Antibody variants against a copper chaperone from Alsobacter soli

The target is a copper chaperone from Alsobacter soli, or possibly one domain of it, and the binder is an antibody Fv.

Target sequence: MRAYDLGPTGDRRGEKALEDALRASLPGDVPVGIDLQHGEVRVGSDADPQVLVFAIESAGYPVTSVEEIRS

Starting heavy and light chains: VH: QVQLQQPGTELVNPGASLKMSCKTSGYDFTRHRMHWVKQTPGQGLEWIGAIRPYDGTTSYSQKFKGKATLTTDTSSSTAYMQLSSLTSEDSAVYYCARKYLVALAYWGQGTSVTVSS VL: QIVLTQSPSSLAVSVGEKVTLSCKSSQSLSYSNGPYNYLAWYQQKSGRSPKLLLHWASNRASGVPDRFTGSGSGTDFTLTISSVKAEDLAVYYCQQTLDGDLTFGGGTKLEIK

This is the structural model for those sequences.
Amino acid sequence: MRAYDLGPTGDRRGEKALEDALRASLPGDVPVGIDLQHGEVRVGSDADPQVLVFAIESAGYPVTSVEEIRS
Amino acid sequence: QVQLQQPGTELVNPGASLKMSCKTSGYDFTRHRMHWVKQTPGQGLEWIGAIRPYDGTTSYSQKFKGKATLTTDTSSSTAYMQLSSLTSEDSAVYYCARKYLVALAYWGQGTSVTVSS
Amino acid sequence: QIVLTQSPSSLAVSVGEKVTLSCKSSQSLSYSNGPYNYLAWYQQKSGRSPKLLLHWASNRASGVPDRFTGSGSGTDFTLTISSVKAEDLAVYYCQQTLDGDLTFGGGTKLEIK
């Protein structure tokens, strides 16, 4: 599982826009967690992180770091 | 601008514990994991582990489980690492570091630990 | 565990020369369907902390001069300094950023004649 840490700035288009951008890049059964209060997106996929960085940033959320999480 | 401040030098006795600090400024401390890295003279760099300040979630390199303990104090924007049961093998420089994207872009100046023998 | 092997262990060059440093990984650092390689390069001067030079094998960090270039893919990576300056005296480390257990190469010491 990976965590994508979000910067505090950007056009931040809201959680729905962010979810839509992520789903366009992921299979429908991949777990996605969005926590805008703490600035984190979690994705339960081995997908290339760069693809998800682009998707998240397209929704107006700059990505500041990508972390591997062991659940 | 992101800054990570560490104490410069620690001299400690064998068998003791040491808790070292990494005081941060210039970013939201709760939004980023803090990584810790050991450097021995001539041996290079070893990743120790990371902590998420918001909820205290940690991950450790297998080598450092039982040796290192990572904590934070969000009210002071400070990360801590405690090393237990110190030996001469623990003499090293210890860095705190924060990622930009996938790589460690922001580093403290390092704490040089000498375990007297 | 991903093992990184750097070569040479040290070298000495004159100012203005081209330098090529090698980093070889025990496993591929790319995703099978992706173009990015998850390798970083760091410069560490004596008495200082490491400084990030490159991530994703070839992407320069902010403020890093363009004489530093990264290349390679899969398991074989190269850091090139196109025209060495005296200030480039340092140890250079590669690091894999694919696996959460971050691992570093043993370093290459660059000396200036």
């Amino acid at each position: 599982m990976r965590a994508y840490d979000l910067g505090p700035t950007g056009d931040r288009r809201g959680e729905k826009a962010l979810e839509d951008a992520l789903r366009a890049s992921l299979p429908g059964d991949v777990p996605v967690g969005i926590d805008l209060q703490h600035g984190e997106v979690r994705v339960g996929s081995d997908a290339d992180p760069q693809v998800l960085v682009f998707a998240i940033e397209s929704a107006g959320y700059p990505v500041t770091s990508v972390e591997e999480i062991r659940s | 601008q992101v800054q990570l401040q560490q104490p410069g030098t620690e001299l400690v006795n064998p068998g003791a514990s040491l808790k070292m600090s990494c005081k941060t400024s210039g970013y939201d401390f709760t939004r980023h994991r803090m990584h810790w890295v050991k450097q021995t003279p001539g041996q290079g760099l070893e990743w120790i582990g990371a902590i998420r300040p918001y909820d205290g979630t940690t991950s450790y390199s297998q080598k450092f489980k039982g040796k290192a303990t990572l904590t934070t104090d969000t009210s002071s924007s400070t990360a801590y690492m405690q090393l237990s049961s110190l030996t001469s093998e623990d003499s090293a420089v210890y860095y705190c570091a924060r990622k930009y994207l996938v790589a460690l872009a922001y580093w403290g100046q390092g704490t040089s630990v000498t375990v007297s023998s | 565990q991903i093992v990184l092997t750097q070569s040479p262990s040290s070298l000495a060059v004159s100012v203005g020369e081209k330098v090529t440093l090698s980093c070889k990984s025990s496993q591929s650092l790319s995703y099978s369907n992706g173009p990015y390689n998850y390798l970083a390069w760091y410069q560490q001067k004596s008495g200082r902390s490491p400084k990030l030079l490159l991530h994703w094998a070839s992407n320069r960090a902010s403020g890093v001069p363009d004489r530093f270039t990264g290349s390679g893919s899969g398991t074989d990576f190269t850091l090139t300094i196109s025209s060495v300056k005296a200030e480039d005296l340092a140890v250079y480390y590669c690091q894999q950023t694919l696996d959460g257990d971050l691992t570093f190469g043993g370093g290459t010491k660059l000396e200036i004649k």

Numbering is sequential along each chain, without an antibody scheme. The site covers target strands bearing R2, D5, E40 and T64 to I69, loop residues including H38, V63 and R70, and the stretch from D46 to V53, which enters a helix. All structures are models, and every verdict on binding is a prediction from a computed interface score. Each step alters the incumbent, the best design so far.

Step 1 makes three heavy-chain swaps: R to L at position 52, Y to A at position 100 and L to F at position 101. R52 forms a salt bridge with target E40, Y100 grazes T64, and L101 rests against V63 while pairing its backbone with T64 and V66. The predicted effect is strongly negative. The variant cannot be placed reliably, so its contacts are unknown and no single swap can be blamed.

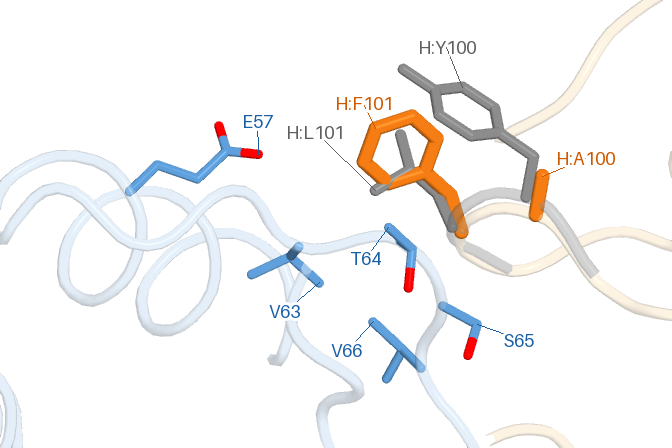
Heavy-chain L to F at position 101 and Y to A at position 100 near target V63 to V66, with old side chains gray, new ones orange and target residues blue. Each close-up shows one of several predicted models, with close polar atoms joined by dashes; some don't hold up in repeat predictions, and the text doesn't count them.

Step 2 swaps heavy-chain L to G at position 101, light-chain G to S at position 34 and light-chain L to I at position 98. L101 covers target V63, while G34 lies just within reach of D48, and L98 of R2 and E68. The variant comes out behind in the prediction. S34 gains a hydrogen bond to D48 and I98 changes little. G101 keeps the backbone pairing but leaves V63 uncovered, a plausible cost.

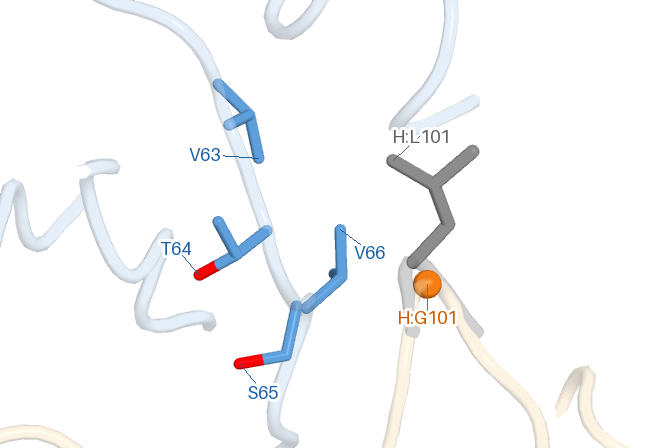
Heavy-chain L to G at position 101, beside target V63 to V66.

Step 3 swaps light-chain Y to S at position 36, where the ring leans on target Q50. The result is superior by the score and becomes the incumbent. S36 stays against Q50 and adds a hydrogen bond to it, while the backbones of light-chain L98 and G100 now bond to target R2 and E68. A small polar residue probably lets the light chain settle better on this polar surface.

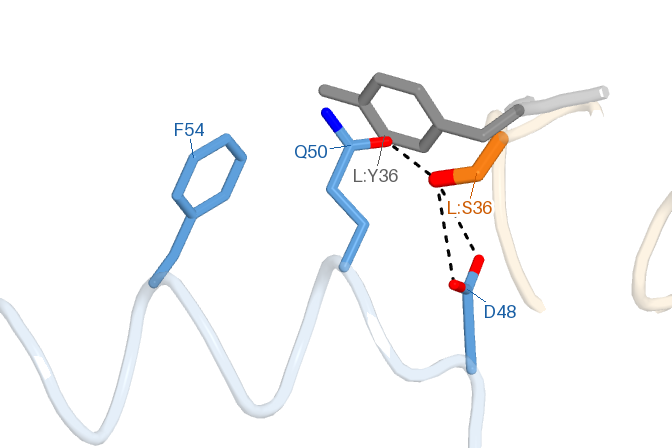
Light-chain Y to S at position 36, with target D48, Q50 and F54.

Step 4 swaps light-chain N to Q at position 33, S to A at position 36 and Y to S at position 38. N33 skims target D48, S36 bonds to Q50, and Y38 lies over D48 and P49, hydrogen bonding to D48 and the Q50 backbone. The predicted effect is neutral, and the incumbent stays. S38 loses steady contact, but Q33 meets A47, the backbones of Q33 and A36 bond to D48, and light-chain S32 bonds to D46. These gains may offset the losses.

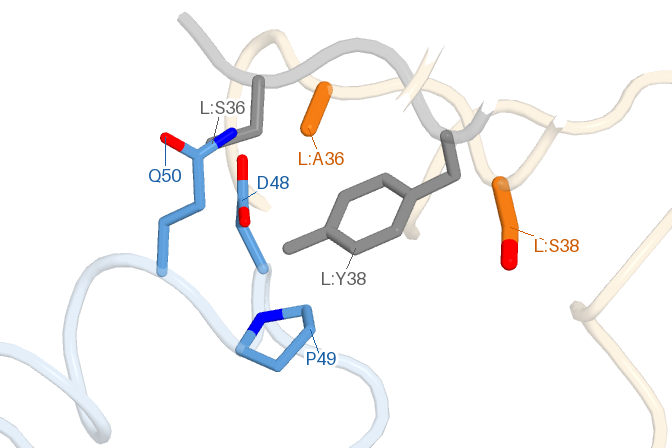
Light-chain S to A at position 36 and Y to S at position 38, near target D48, P49 and Q50.

Step 5 swaps heavy-chain V to S at position 102, which sits against target V66. This design is inferior by the score. Serine hardly reaches V66, and the bond from light-chain G100 to E68 disappears. The likely cause is the loss of a snug hydrophobic contact between valines.

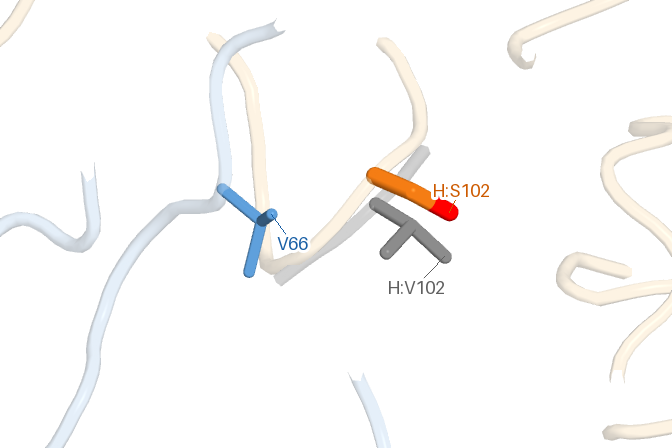
Heavy-chain V to S at position 102, facing target V66.

Step 6 swaps heavy-chain R to S at position 31, heavy-chain Y to D at position 100 and light-chain S to T at position 36. R31 bonds to the target L6 backbone, Y100 grazes T64 and S36 bonds to Q50. In the prediction, the variant falls behind. S31 bonds through its backbone to T64, D100 remains peripheral and T36 only brushes D48 and Q50. Heavy-chain R52 turns from E40 to D5, and heavy-chain H35 loses its bond to E67, suggesting a less favorable seating.

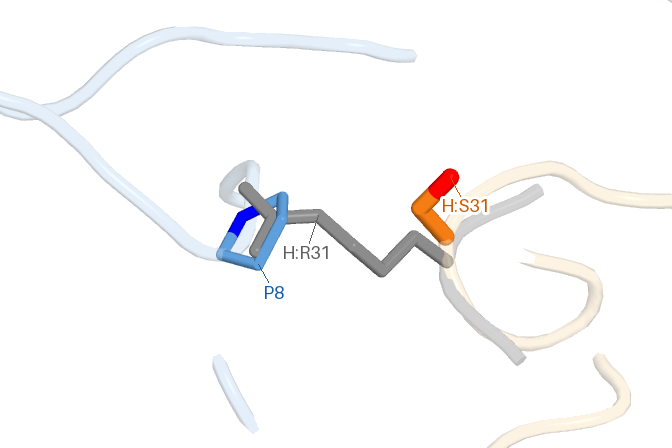
Heavy-chain R to S at position 31 near target P8, with the old binder superimposed on the new pose.

Step 7 swaps light-chain S to R at position 36 and W to Y at position 56. Both original residues touch target Q50, the serine with a hydrogen bond. The predicted effect is negative. R36 forms a salt bridge with D48 and Y56 bonds to Q50, but heavy-chain L101 and V102 lose their hold on V63 and V66. The new polar links apparently do not repay that hydrophobic loss.

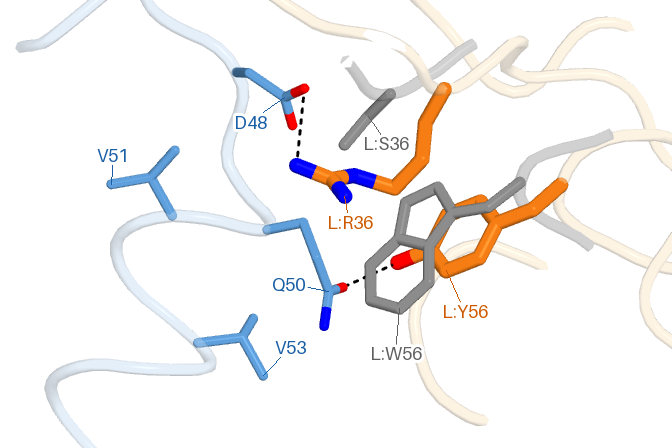
Light-chain S to R at position 36 and W to Y at position 56, with target D48, Q50, V51 and V53.

Step 8 swaps light-chain N to S at position 33, at the fringe of target D48. The score is about level, so the swap is not kept. Serine is equally marginal, and although light-chain Y38 fits less closely against D48, little seems to depend on this exchange.

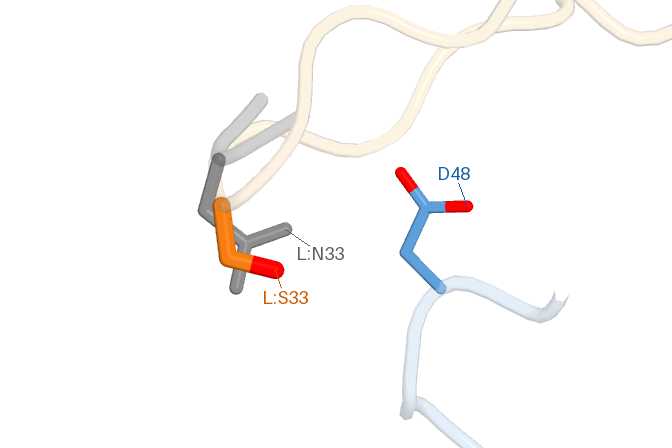
Light-chain N to S at position 33, near target D48.

Step 9 swaps heavy-chain Y to M at position 54, light-chain G to A at position 34 and light-chain Y to W at position 38. Y54 lies against target H38, G34 skims D48, and Y38 covers D48 and P49 while bonding to D48 and Q50. The variant comes out far behind in the prediction. M54 retains contact with H38 and A34 meets D48. W38 presses on R2 and P49 without the tyrosine's hydrogen bonds, so uncompensated bulk may contribute, though no swap is isolated.

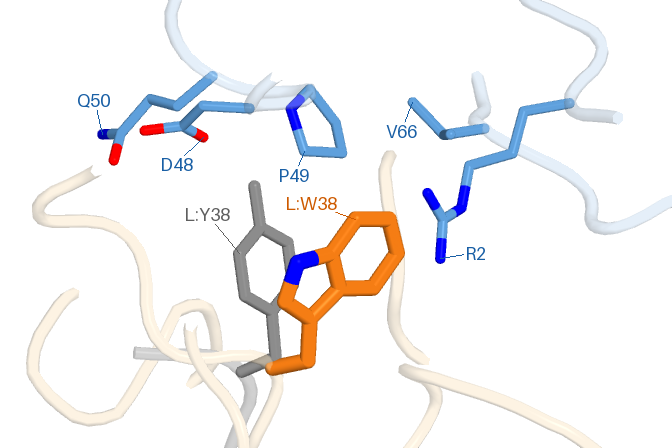
Light-chain Y to W at position 38, among target R2, D48, P49, Q50 and V66.

Step 10 swaps light-chain W to T at position 56, where the ring rests on target Q50. The prediction is essentially unchanged, and the incumbent stands. Threonine scarcely reaches Q50, which suggests that the ring's contact is dispensable here.

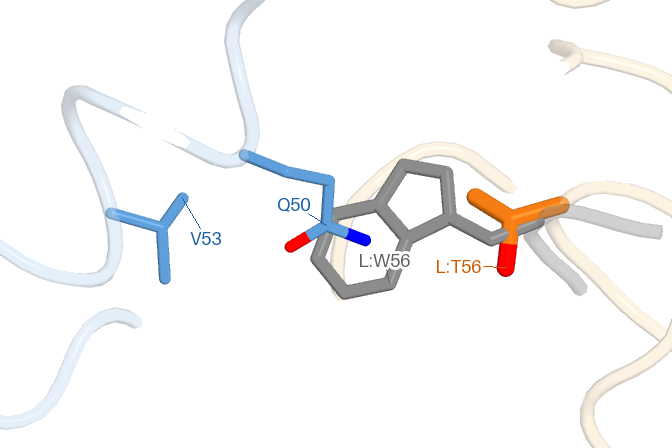
Light-chain W to T at position 56, with target Q50 and V53.

Step 11 swaps heavy-chain L to D at position 101, the residue that covers target V63 and pairs with the T64 and V66 backbone. The design is far inferior by the score. The pairing survives, but the V63 contact goes and light-chain Y38 loosens from D48 and Q50. Placing a charge against this hydrophobic patch is probably costly.

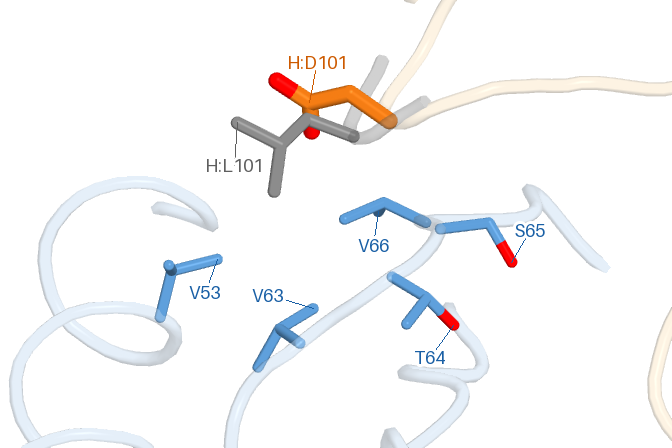
Heavy-chain L to D at position 101, with target V53 and V63 to V66.

Step 12 swaps light-chain Y to D at position 38 and L to I at position 98. Y38 engages target D48, P49 and Q50, and the L98 backbone bonds to R2. The predicted effect is positive, and both swaps enter the incumbent. D38 trades the tyrosine's contacts for a salt bridge with R2, while I98 keeps the backbone bond. Light-chain N33 also bonds to the D48 backbone, and heavy-chain L101 reaches V53. The charge pair is a likely contributor, although neither swap is tested alone.

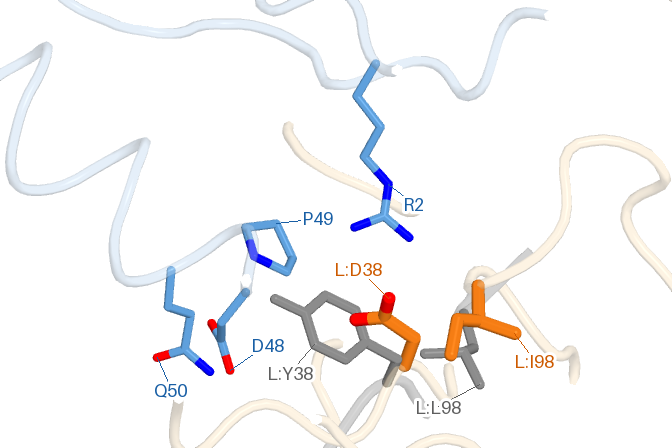
Light-chain Y to D at position 38 and L to I at position 98, near target R2, D48, P49 and Q50.

Step 13 swaps heavy-chain A to G at position 103, light-chain D to N at position 99 and light-chain G to L at position 100. A103 has no lasting target contact, and the other two only graze E68. The variant comes out ahead in the prediction, and all three swaps carry forward. G103 and N99 add no contacts, but L100 lies along E68, I69 and R70, and the heavy-chain Y60 backbone bonds to R70. Added surface coverage may help, as may removing an acid near E68; the effects cannot be separated.

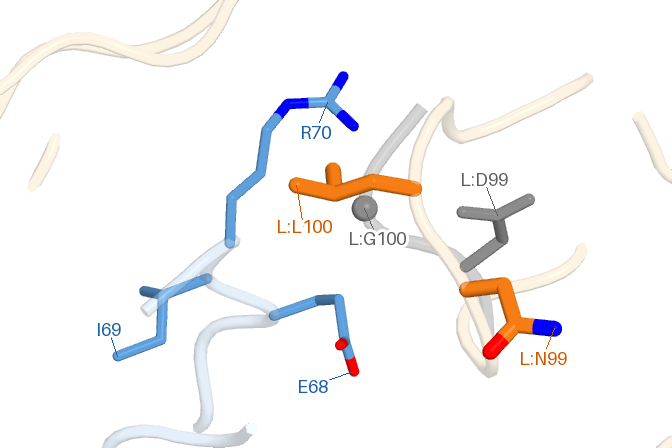
Light-chain G to L at position 100 and D to N at position 99, beside target E68, I69 and R70.

Step 14 swaps heavy-chain Y to L at position 54 and light-chain S to I at position 36. Y54 touches and hydrogen bonds to target H38, while S36 now nestles against P49 and bonds to D48 and Q50. By the score, the result is markedly inferior. L54 still touches H38, and I36 touches D48 and Q50, but the hydrogen bonds are gone. Stripping hydroxyls from beside these polar partners probably explains the drop.

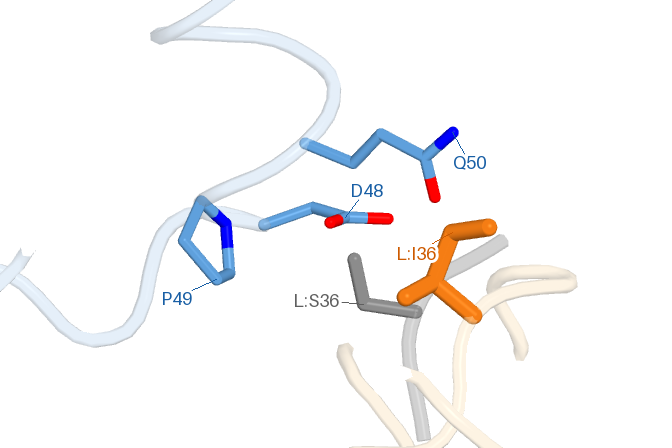
Light-chain S to I at position 36, with target D48, P49 and Q50.

Step 15 swaps heavy-chain D to T at position 28, heavy-chain Y to K at position 100 and light-chain N to I at position 59. D28 makes no steady contact, Y100 grazes target T64 and N59 grazes Q50. The predicted effect is negligible, leaving the incumbent in place. K100 still skims T64, and T28 and I59 stay clear of the target, consistent with peripheral roles.

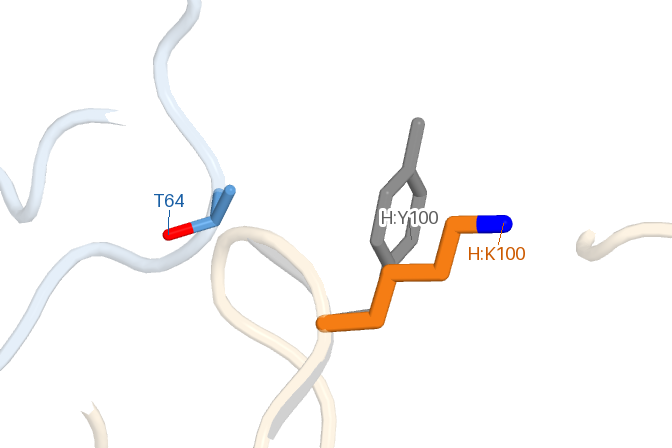
Heavy-chain Y to K at position 100, near target T64.

Step 16 swaps heavy-chain R to Y at position 31, heavy-chain K to H at position 99 and light-chain Y to D at position 31. R31 bonds to the target L6 backbone. K99 forms a salt bridge with E67 and bonds to the V66 backbone, while Y31 bonds to R2 and spans D46 to P49. The predicted effect is sharply negative. No trustworthy arrangement of the complex emerges, perhaps because several anchors go at once.

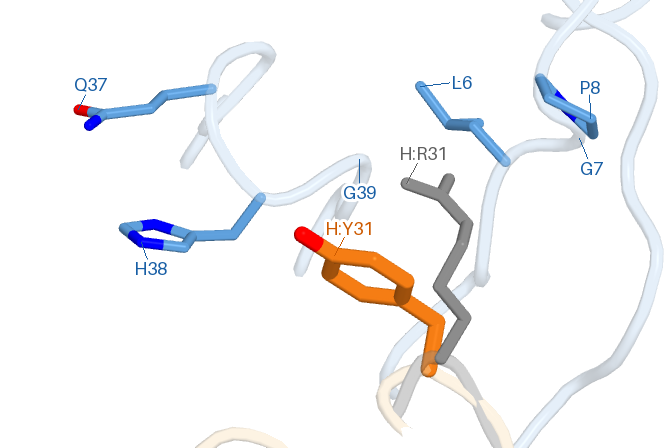
Heavy-chain R to Y at position 31 near target L6, G7, P8 and H38, with the variant superimposed on the earlier design's pose.

The best design is that of step 13, which is far superior to the start by the score and has a confidently modeled interface. It carries heavy-chain G103 and light-chain S36, D38, I98, N99 and L100.

Final sequences: VH: QVQLQQPGTELVNPGASLKMSCKTSGYDFTRHRMHWVKQTPGQGLEWIGAIRPYDGTTSYSQKFKGKATLTTDTSSSTAYMQLSSLTSEDSAVYYCARKYLVGLAYWGQGTSVTVSS VL: QIVLTQSPSSLAVSVGEKVTLSCKSSQSLSYSNGPSNDLAWYQQKSGRSPKLLLHWASNRASGVPDRFTGSGSGTDFTLTISSVKAEDLAVYYCQQTINLDLTFGGGTKLEIK

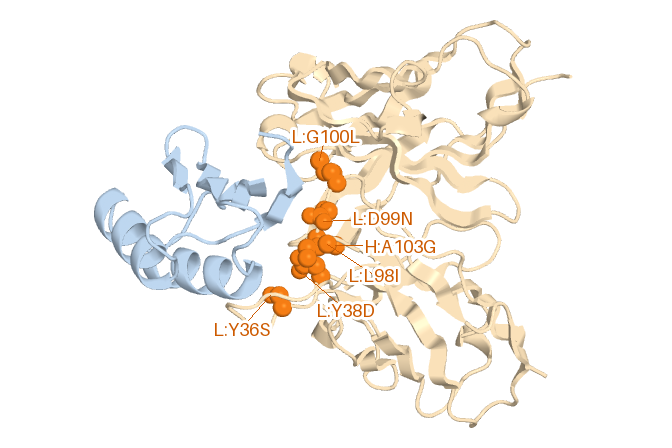
The final complex, with the target pale blue, the binder pale orange and side chains that differ from the start as orange spheres.

The predictions favor a hydrophobic center ringed by matched polar groups. Target V63 and V66 suit aliphatic side chains at heavy-chain positions 101 and 102, with backbone pairing along T64 and V66. Heavy-chain R33, R52 and K99 answer the acids D5, E40 and E67, and heavy-chain Y54 bonds to H38, though none is tested alone. On the light chain, the favored design has a small hydroxyl at position 36 for target D48 and Q50, acids at positions 38 and 101 for R2 and R70, tyrosine at position 31 across D46 to P49, and leucine at position 100 along E68 to R70. The changes to avoid are charge or lost hydrophobic contact at heavy-chain positions 101 and 102 and, on evidence partly from combined swaps, bulk at light-chain position 36, tryptophan at light-chain position 38 and removal of several polar anchors together.